User: The target is Mu-like prophage protein gp16, from Hyphomicrobiales.

Target sequence: MSRYLAQIHIAKKDLALDEDSYRAVLKRVAGKSSAKDLSEAQRLRVVTEFKRLGWEPKKQGGAFRPASSKGYVRKLYALAKNLDDLGYWEAPYKEALRSFVKNRSDVDDPEWLTYDQATPLIEALKEIEGRLLG

Starting minibinder sequence: SPDARVRVLAETGRRIVRKAKRRLEAASDPAAEARKALRRMQKLLRLVAPSIYASPLGRRLFGEIGRDFRRLL

Backbone model:
Amino acid sequence: MSRYLAQIHIAKKDLALDEDSYRAVLKRVAGKSSAKDLSEAQRLRVVTEFKRLGWEPKKQGGAFRPASSKGYVRKLYALAKNLDDLGYWEAPYKEALRSFVKNRSDVDDPEWLTYDQATPLIEALKEIEGRLLG
Amino acid sequence: SPDARVRVLAETGRRIVRKAKRRLEAASDPAAEARKALRRMQKLLRLVAPSIYASPLGRRLFGEIGRDFRRLL
């Protein structure tokens, strides 16, 4: 899959565009109504327009990136941040979460977890939080 | 028991203070680290204030934690 095509799909979701607004952007910028029909140059123009409209793609070299579309991944990050606020992690909390996930599920990135893999991790983080708050 | 919970909460408060101390000592931007530490302590206190105010032990332990935290900042 084209890198730009993938970014177009992510940007639509992150900006919460309804179908009519999304297709209007494609038509205005590239003259077509489907991203699969765009050239790579047209796709880049669409990605650039989404950035102008406020889309913030994942940042390089930092821990920041757009929130996951998966509810259970968002929950894992929220729980890890709660634990960080309570002083639990020694490392930056996103790195600490990555290690926690890797050690317990052998999955390198929380984004790649299935729902079934995430459920016990979520419960484990809730249990830790409960111990810290009595 | 209420006192057992208060002691657990006090351990958490002391952990926040110790972590803030270590991060401030290593910080290239101490003011930014201080703001983060303040947000963390305020968040804990909002969550636990009813438990703390209900207990003379809680008031004493969090009085001590508060003084240590303010001296750090």

Reply: All structures and outcomes here come from computational predictions of the interface, not from measurements.

User: In round 1, does the binder's K36E variant hold on to the target more tightly?

Reply: Seemingly yes; predicted binding improves, and the K36E variant becomes the reference, the design to beat. Position 36, in helix 2, makes no steady target contact as either lysine or glutamate. Nearby, however, binder R39 gains a salt bridge with target D85, while also approaching the like-charged target K81. The charge reversal may help indirectly, by repositioning R39.

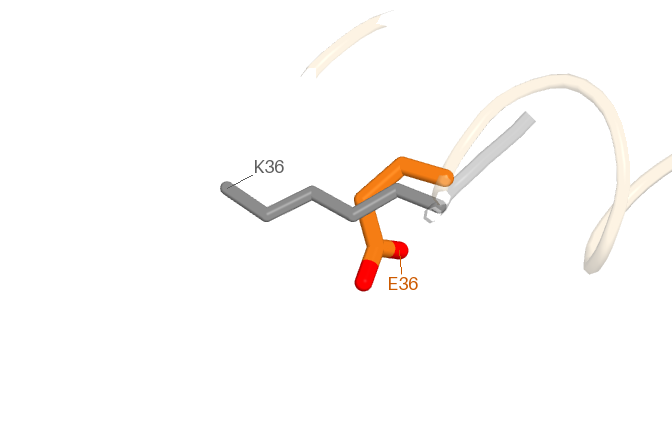
K36E, with the old side chain gray and the new one orange; target residues, blue in close-ups, are too distant to be drawn here. Each close-up shows one of several predicted models, with close polar atoms joined by dashes; only those that persist from model to model count as bonds in the text.

User: For round 2, if the reference acquires V8L, which direction would binding move?

Reply: Sharply downward, by the prediction. V8, in helix 1, only grazes target R131, L132 and G134, yet with leucine no reliable complex emerges. Perhaps the longer side chain fits poorly against the end of the target chain.

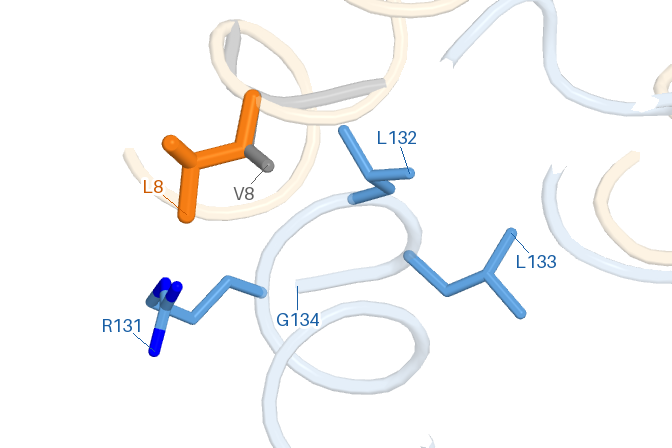
V8L laid onto the reference pose, with target R131, L132, L133 and G134.

User: What's T12V likely to do to binding in round 3?

Reply: It is predicted to diminish it greatly. T12, in helix 1, rests against target L86 and hydrogen-bonds to the backbone of target L132, whereas the variant has no dependable placement. Valine has nearly the same shape but lacks the hydroxyl, which suggests that the hydrogen bond matters.

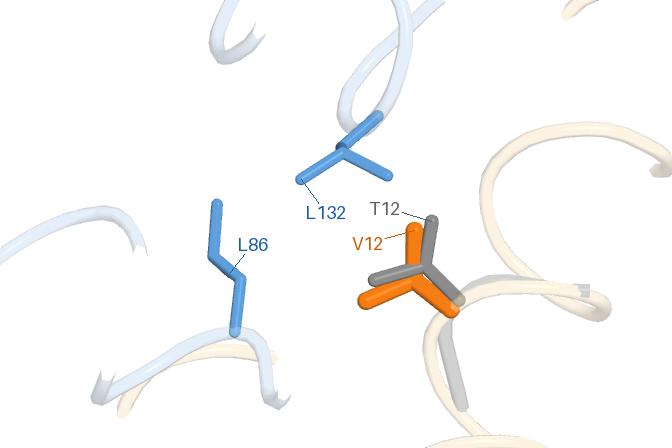
T12V laid onto the reference pose, with target L86 and L132.

User: Say round 4 puts R15A into the binder. Gain, loss, or no real change?

Reply: A large predicted loss. R15, in helix 1, lies against G87 in a target loop, and with alanine the binder's position becomes uncertain. Glycine leaves its backbone accessible to a long side chain, and alanine probably cannot reach it.

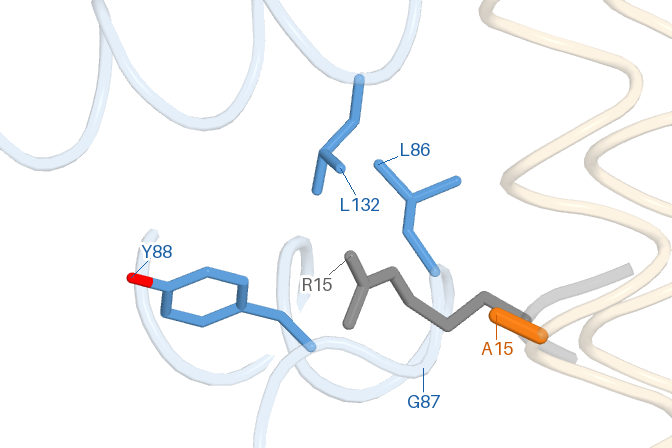
R15A laid onto the reference pose, with target L86, G87, Y88 and L132.

User: With R39P in round 5, does the binder become less sticky toward the target?

Reply: Yes, far less sticky in the prediction. R39, in helix 2, forms a salt bridge with target D85, and the variant finds no convincing way to dock. Proline removes the charge and lacks the backbone hydrogen a helix needs, so both the bridge and the helix may suffer.

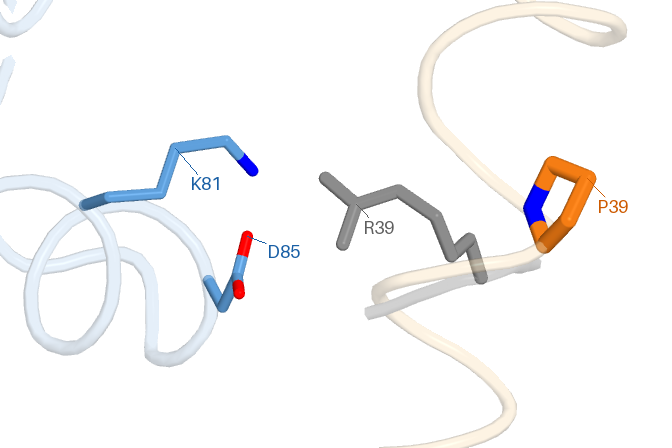
R39P laid onto the reference pose, with target K81 and D85.

User: Does the I16Y variant of round 6 hold on more tightly?

Reply: Seemingly not; its modelled grip loosens greatly. I16, in helix 1, makes a hydrophobic contact with target L86. Tyrosine yields no trustworthy arrangement, possibly because its large ring and polar tip suit that spot poorly.

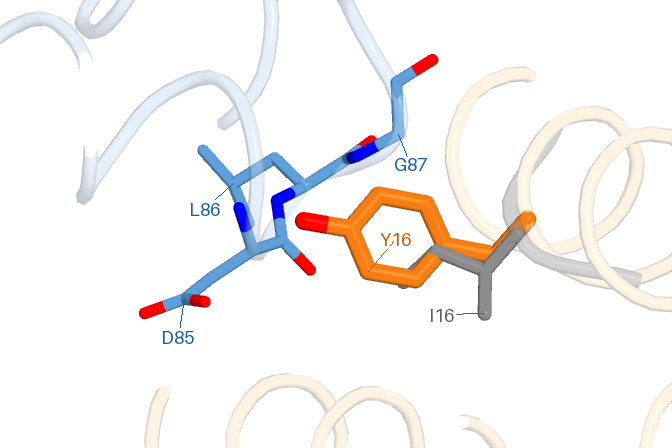
I16Y laid onto the reference pose, with target D85, L86 and G87.

User: If the reference acquires R39H in round 7, which way would binding move?

Reply: Downward, according to the prediction. The binder still docks, but histidine only brushes target D85, where arginine forms a salt bridge. Shorter and mostly uncharged, it probably gives up an attraction worth more than any relief from repulsion by target K81.

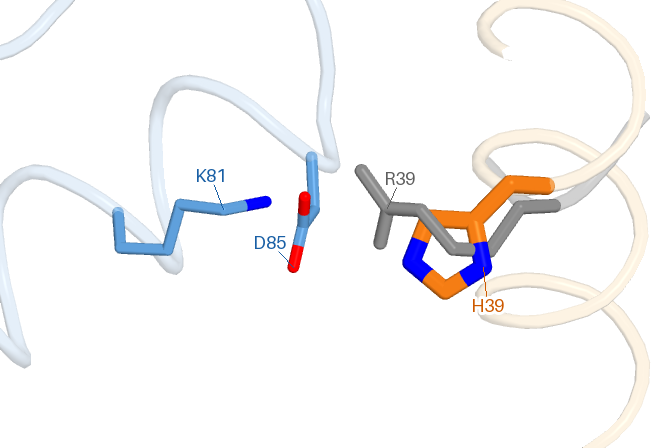
R39H, with target K81 and D85.

User: What's R15L likely to do in round 8?

Reply: Diminish predicted binding severely. Arginine's contact with target G87 gives way to an unresolved complex. Leucine is larger than alanine and also favors helices, so hydrophobic bulk appears to be no substitute for arginine's reach or charge.

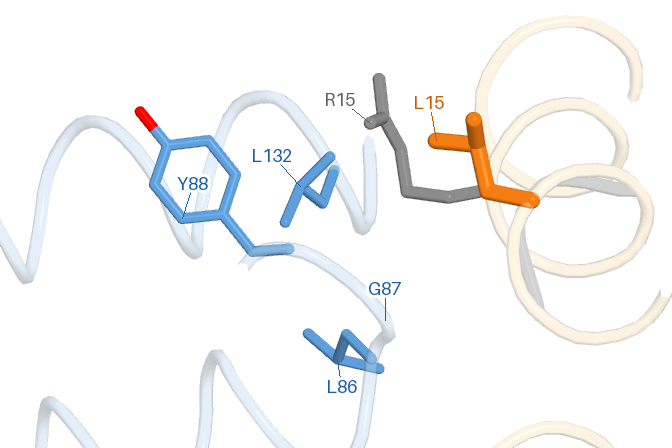
R15L laid onto the reference pose, with target L86, G87, Y88 and L132.

User: Say round 9 introduces I16R. Gain, loss, or no real change?

Reply: A heavy loss, as computed. Isoleucine sits against target L86, while the arginine variant cannot be placed reliably. As with tyrosine, a larger and more polar side chain seems a poor partner for that leucine.

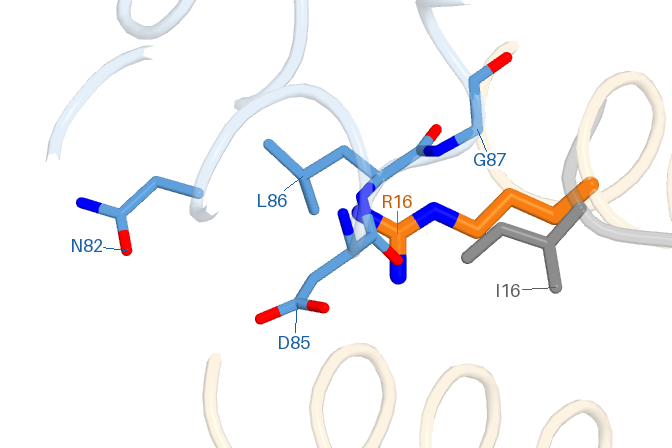
I16R laid onto the reference pose, with target N82, D85, L86 and G87.

User: With R15T in round 10, does the binder become less sticky?

Reply: Yes, it is expected to be much less sticky, and no clear binding mode appears. Threonine is polar but short and neutral, so it probably cannot cover target G87 as arginine does.

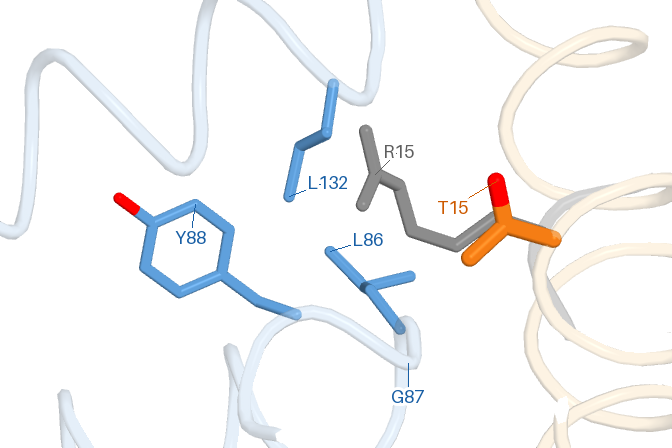
R15T laid onto the reference pose, with target L86, G87, Y88 and L132.

User: In round 11, does the R23V variant grip the target more tightly?

Reply: Seemingly not; its predicted grip stays similar, and the reference keeps R23. This helix 1 arginine forms a salt bridge with target D84 in the starting design, but in the reference it only skims target D84, W89, E90 and A91. Valine makes no steady contact, so those light touches appear dispensable.

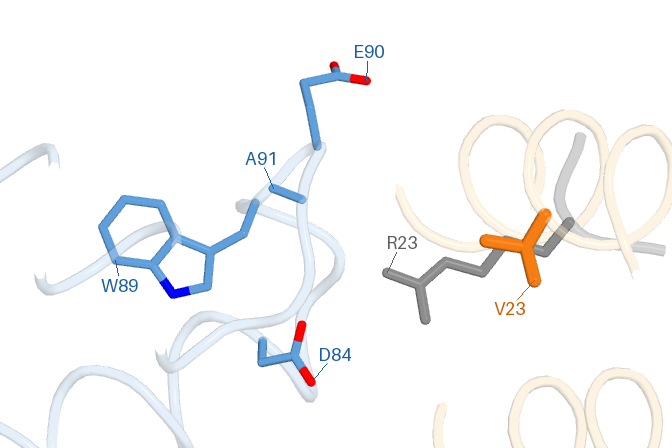
R23V, with target D84, W89, E90 and A91.

User: Suppose the reference acquires I16E in round 12. Where would binding go?

Reply: Far downward in the prediction, with no settled position on the target. Glutamate puts a charge where isoleucine meets target L86. Both charges fare badly here, which points to a need for nonpolar packing.

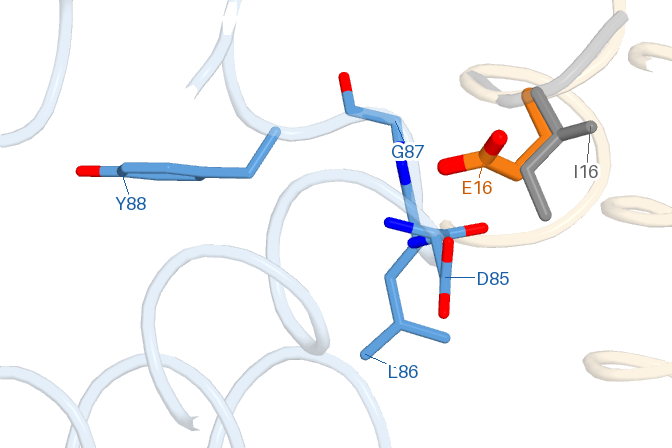
I16E laid onto the reference pose, with target D85, L86, G87 and Y88.

User: What's R5A likely to do in round 13?

Reply: Diminish computed binding drastically. R5, early in helix 1, hydrogen-bonds to the backbone of target L133 and G134 and leans on G134. Alanine's side chain cannot make those bonds, and the docking becomes uncertain, suggesting that R5 anchors the end of the target chain.

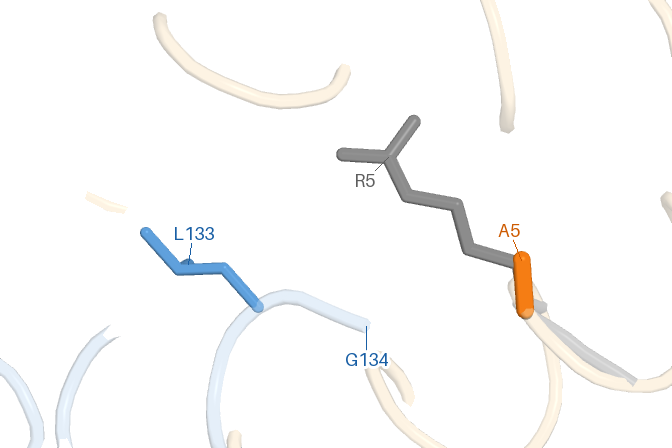
R5A laid onto the reference pose, with target L133 and G134.

User: Say R15I goes into the binder for round 14. Gain, loss, or no real change?

Reply: A large modelled loss, without a credible bound arrangement. Isoleucine, like leucine, offers a nonpolar surface but apparently lacks the length or charge that suits arginine to the loop at target G87.

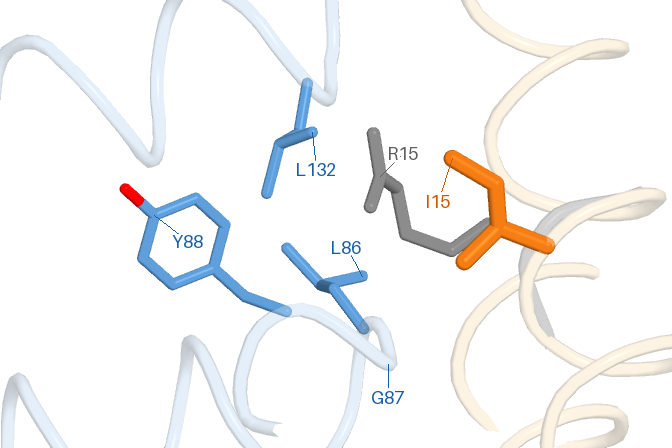
R15I laid onto the reference pose, with target L86, G87, Y88 and L132.

User: Does S51V make the binder less sticky in round 15?

Reply: No, it is predicted to be about equally sticky, and the edit is not kept. Neither serine nor valine at this helix 2 position touches the target steadily, which fits the flat result.

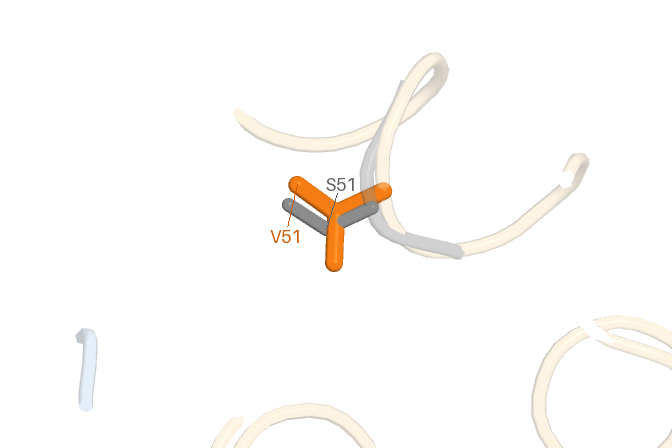
S51V, with no target residue near enough to be drawn.

User: Does the K19V variant of round 16 hold on more tightly?

Reply: Seemingly yes, far more tightly in the prediction, and the reference becomes K36E/K19V. K19, in helix 1, lies against target G87, forms a salt bridge with target D84 and hydrogen-bonds to the backbone of target W89. Valine keeps only the G87 contact, and binder R40 also loses its salt bridge with target D84. The contacts do not explain the gain. One possibility is that a compact nonpolar side chain settles against the loop at less cost than a flexible, charged lysine.

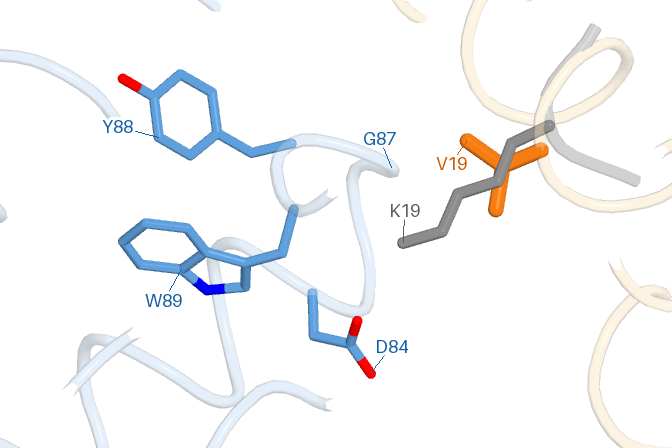
K19V, with target D84, G87, Y88 and W89.

User: If this reference acquires L44F in round 17, which direction would binding move?

Reply: Upward, as modelled, making K36E/K19V/L44F the reference. L44, in helix 2, hardly reaches target L86 and L133, whereas phenylalanine presses against both. Its larger ring plausibly fills space beside these leucines, extending the hydrophobic contact made by helix 1.

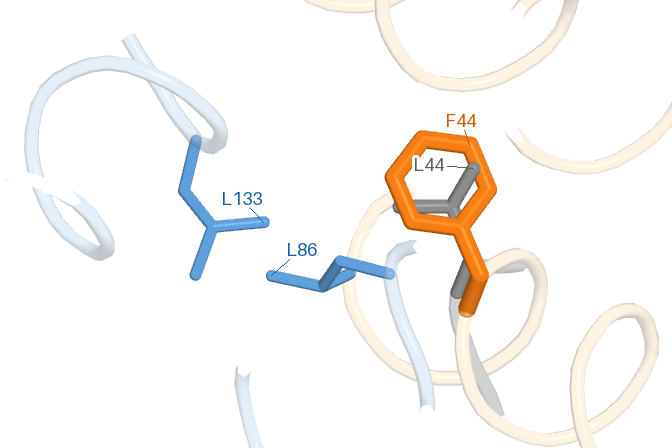
L44F, with target L86 and L133.

User: What's R40P likely to do in round 18?

Reply: It is expected to diminish binding greatly. R40 rests on target D85, and the proline variant has no reliable docking. As at position 39, proline may distort helix 2, though that cannot be separated from the loss of arginine's contact.

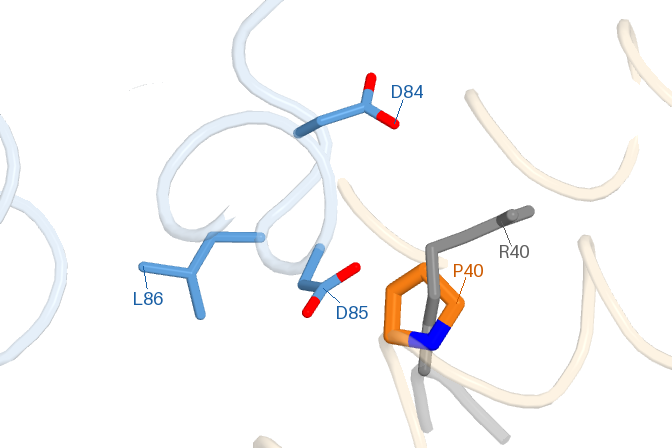
R40P laid onto the reference pose, with target D84, D85 and L86.

User: Say round 19 brings in R15D. Gain, loss, or no real change?

Reply: A steep predicted loss, leaving the complex ill defined. Aspartate is probably too short to replace arginine against target G87, and its negative charge may also be unwelcome near the target's acidic D84, D85 and E90.

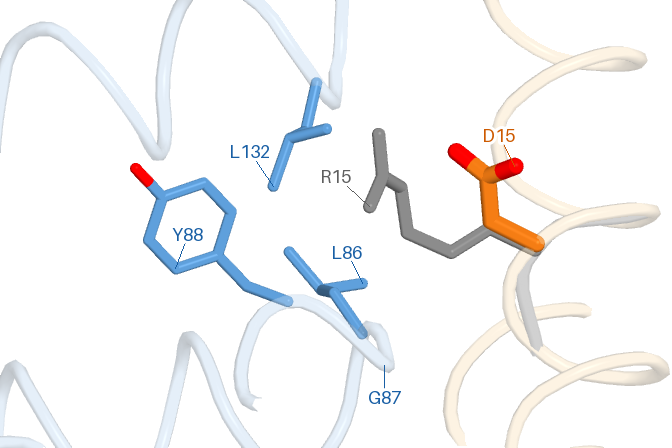
R15D laid onto the reference pose, with target L86, G87, Y88 and L132.

User: Which design ranks best overall?

Reply: K36E/K19V/L44F, whose predicted binding is far better than the starting design's and whose interface is modelled with confidence.

Its sequence is: SPDARVRVLAETGRRIVRVAKRRLEAASDPAAEAREALRRMQKFLRLVAPSIYASPLGRRLFGEIGRDFRRLL

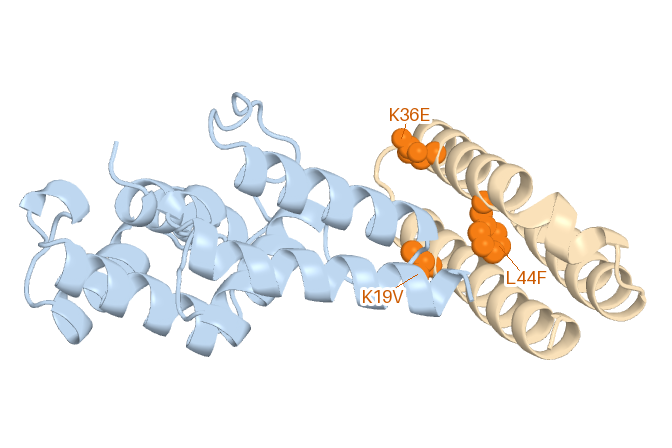
The whole final complex, with the target pale blue, the binder pale orange and the K36E/K19V/L44F side chains as orange spheres.

User: What does this target want from a binder?

Reply: The predictions favor a hydrophobic center with polar anchors. Binder L9, T12, I16 and F44 together cover target L86, L132 and L133. Position 44 benefits from phenylalanine's ring, while position 16 prefers isoleucine to the polar or charged alternatives tried. At the end of the target chain, binder R5 and T12 supply side chains that hydrogen-bond to the backbone, and position 8 prefers valine to leucine.

Against target G87, the predictions favor a long, positive arginine at binder position 15 and a compact valine at 19. Around the rim, basic binder residues meet target acids: R39 and K43 form salt bridges with D85, R40 rests against it, and R22 pairs with E90, although R22 and K43, like L9, go untested. Binder R23 pairs with target D84 in the final design, but valine there changes little in round 11, as it does at position 51 in round 15. Glutamate is favored at binder position 36 despite making no steady contact.

The predictions argue against replacing R15 with a shorter residue, removing the hydrogen-bonding groups of R5 or T12, trading R39 for histidine, or putting proline at 39 or 40. They do not reward every polar contact, however: K19V gives up salt bridges and a hydrogen bond, yet brings the largest predicted gain.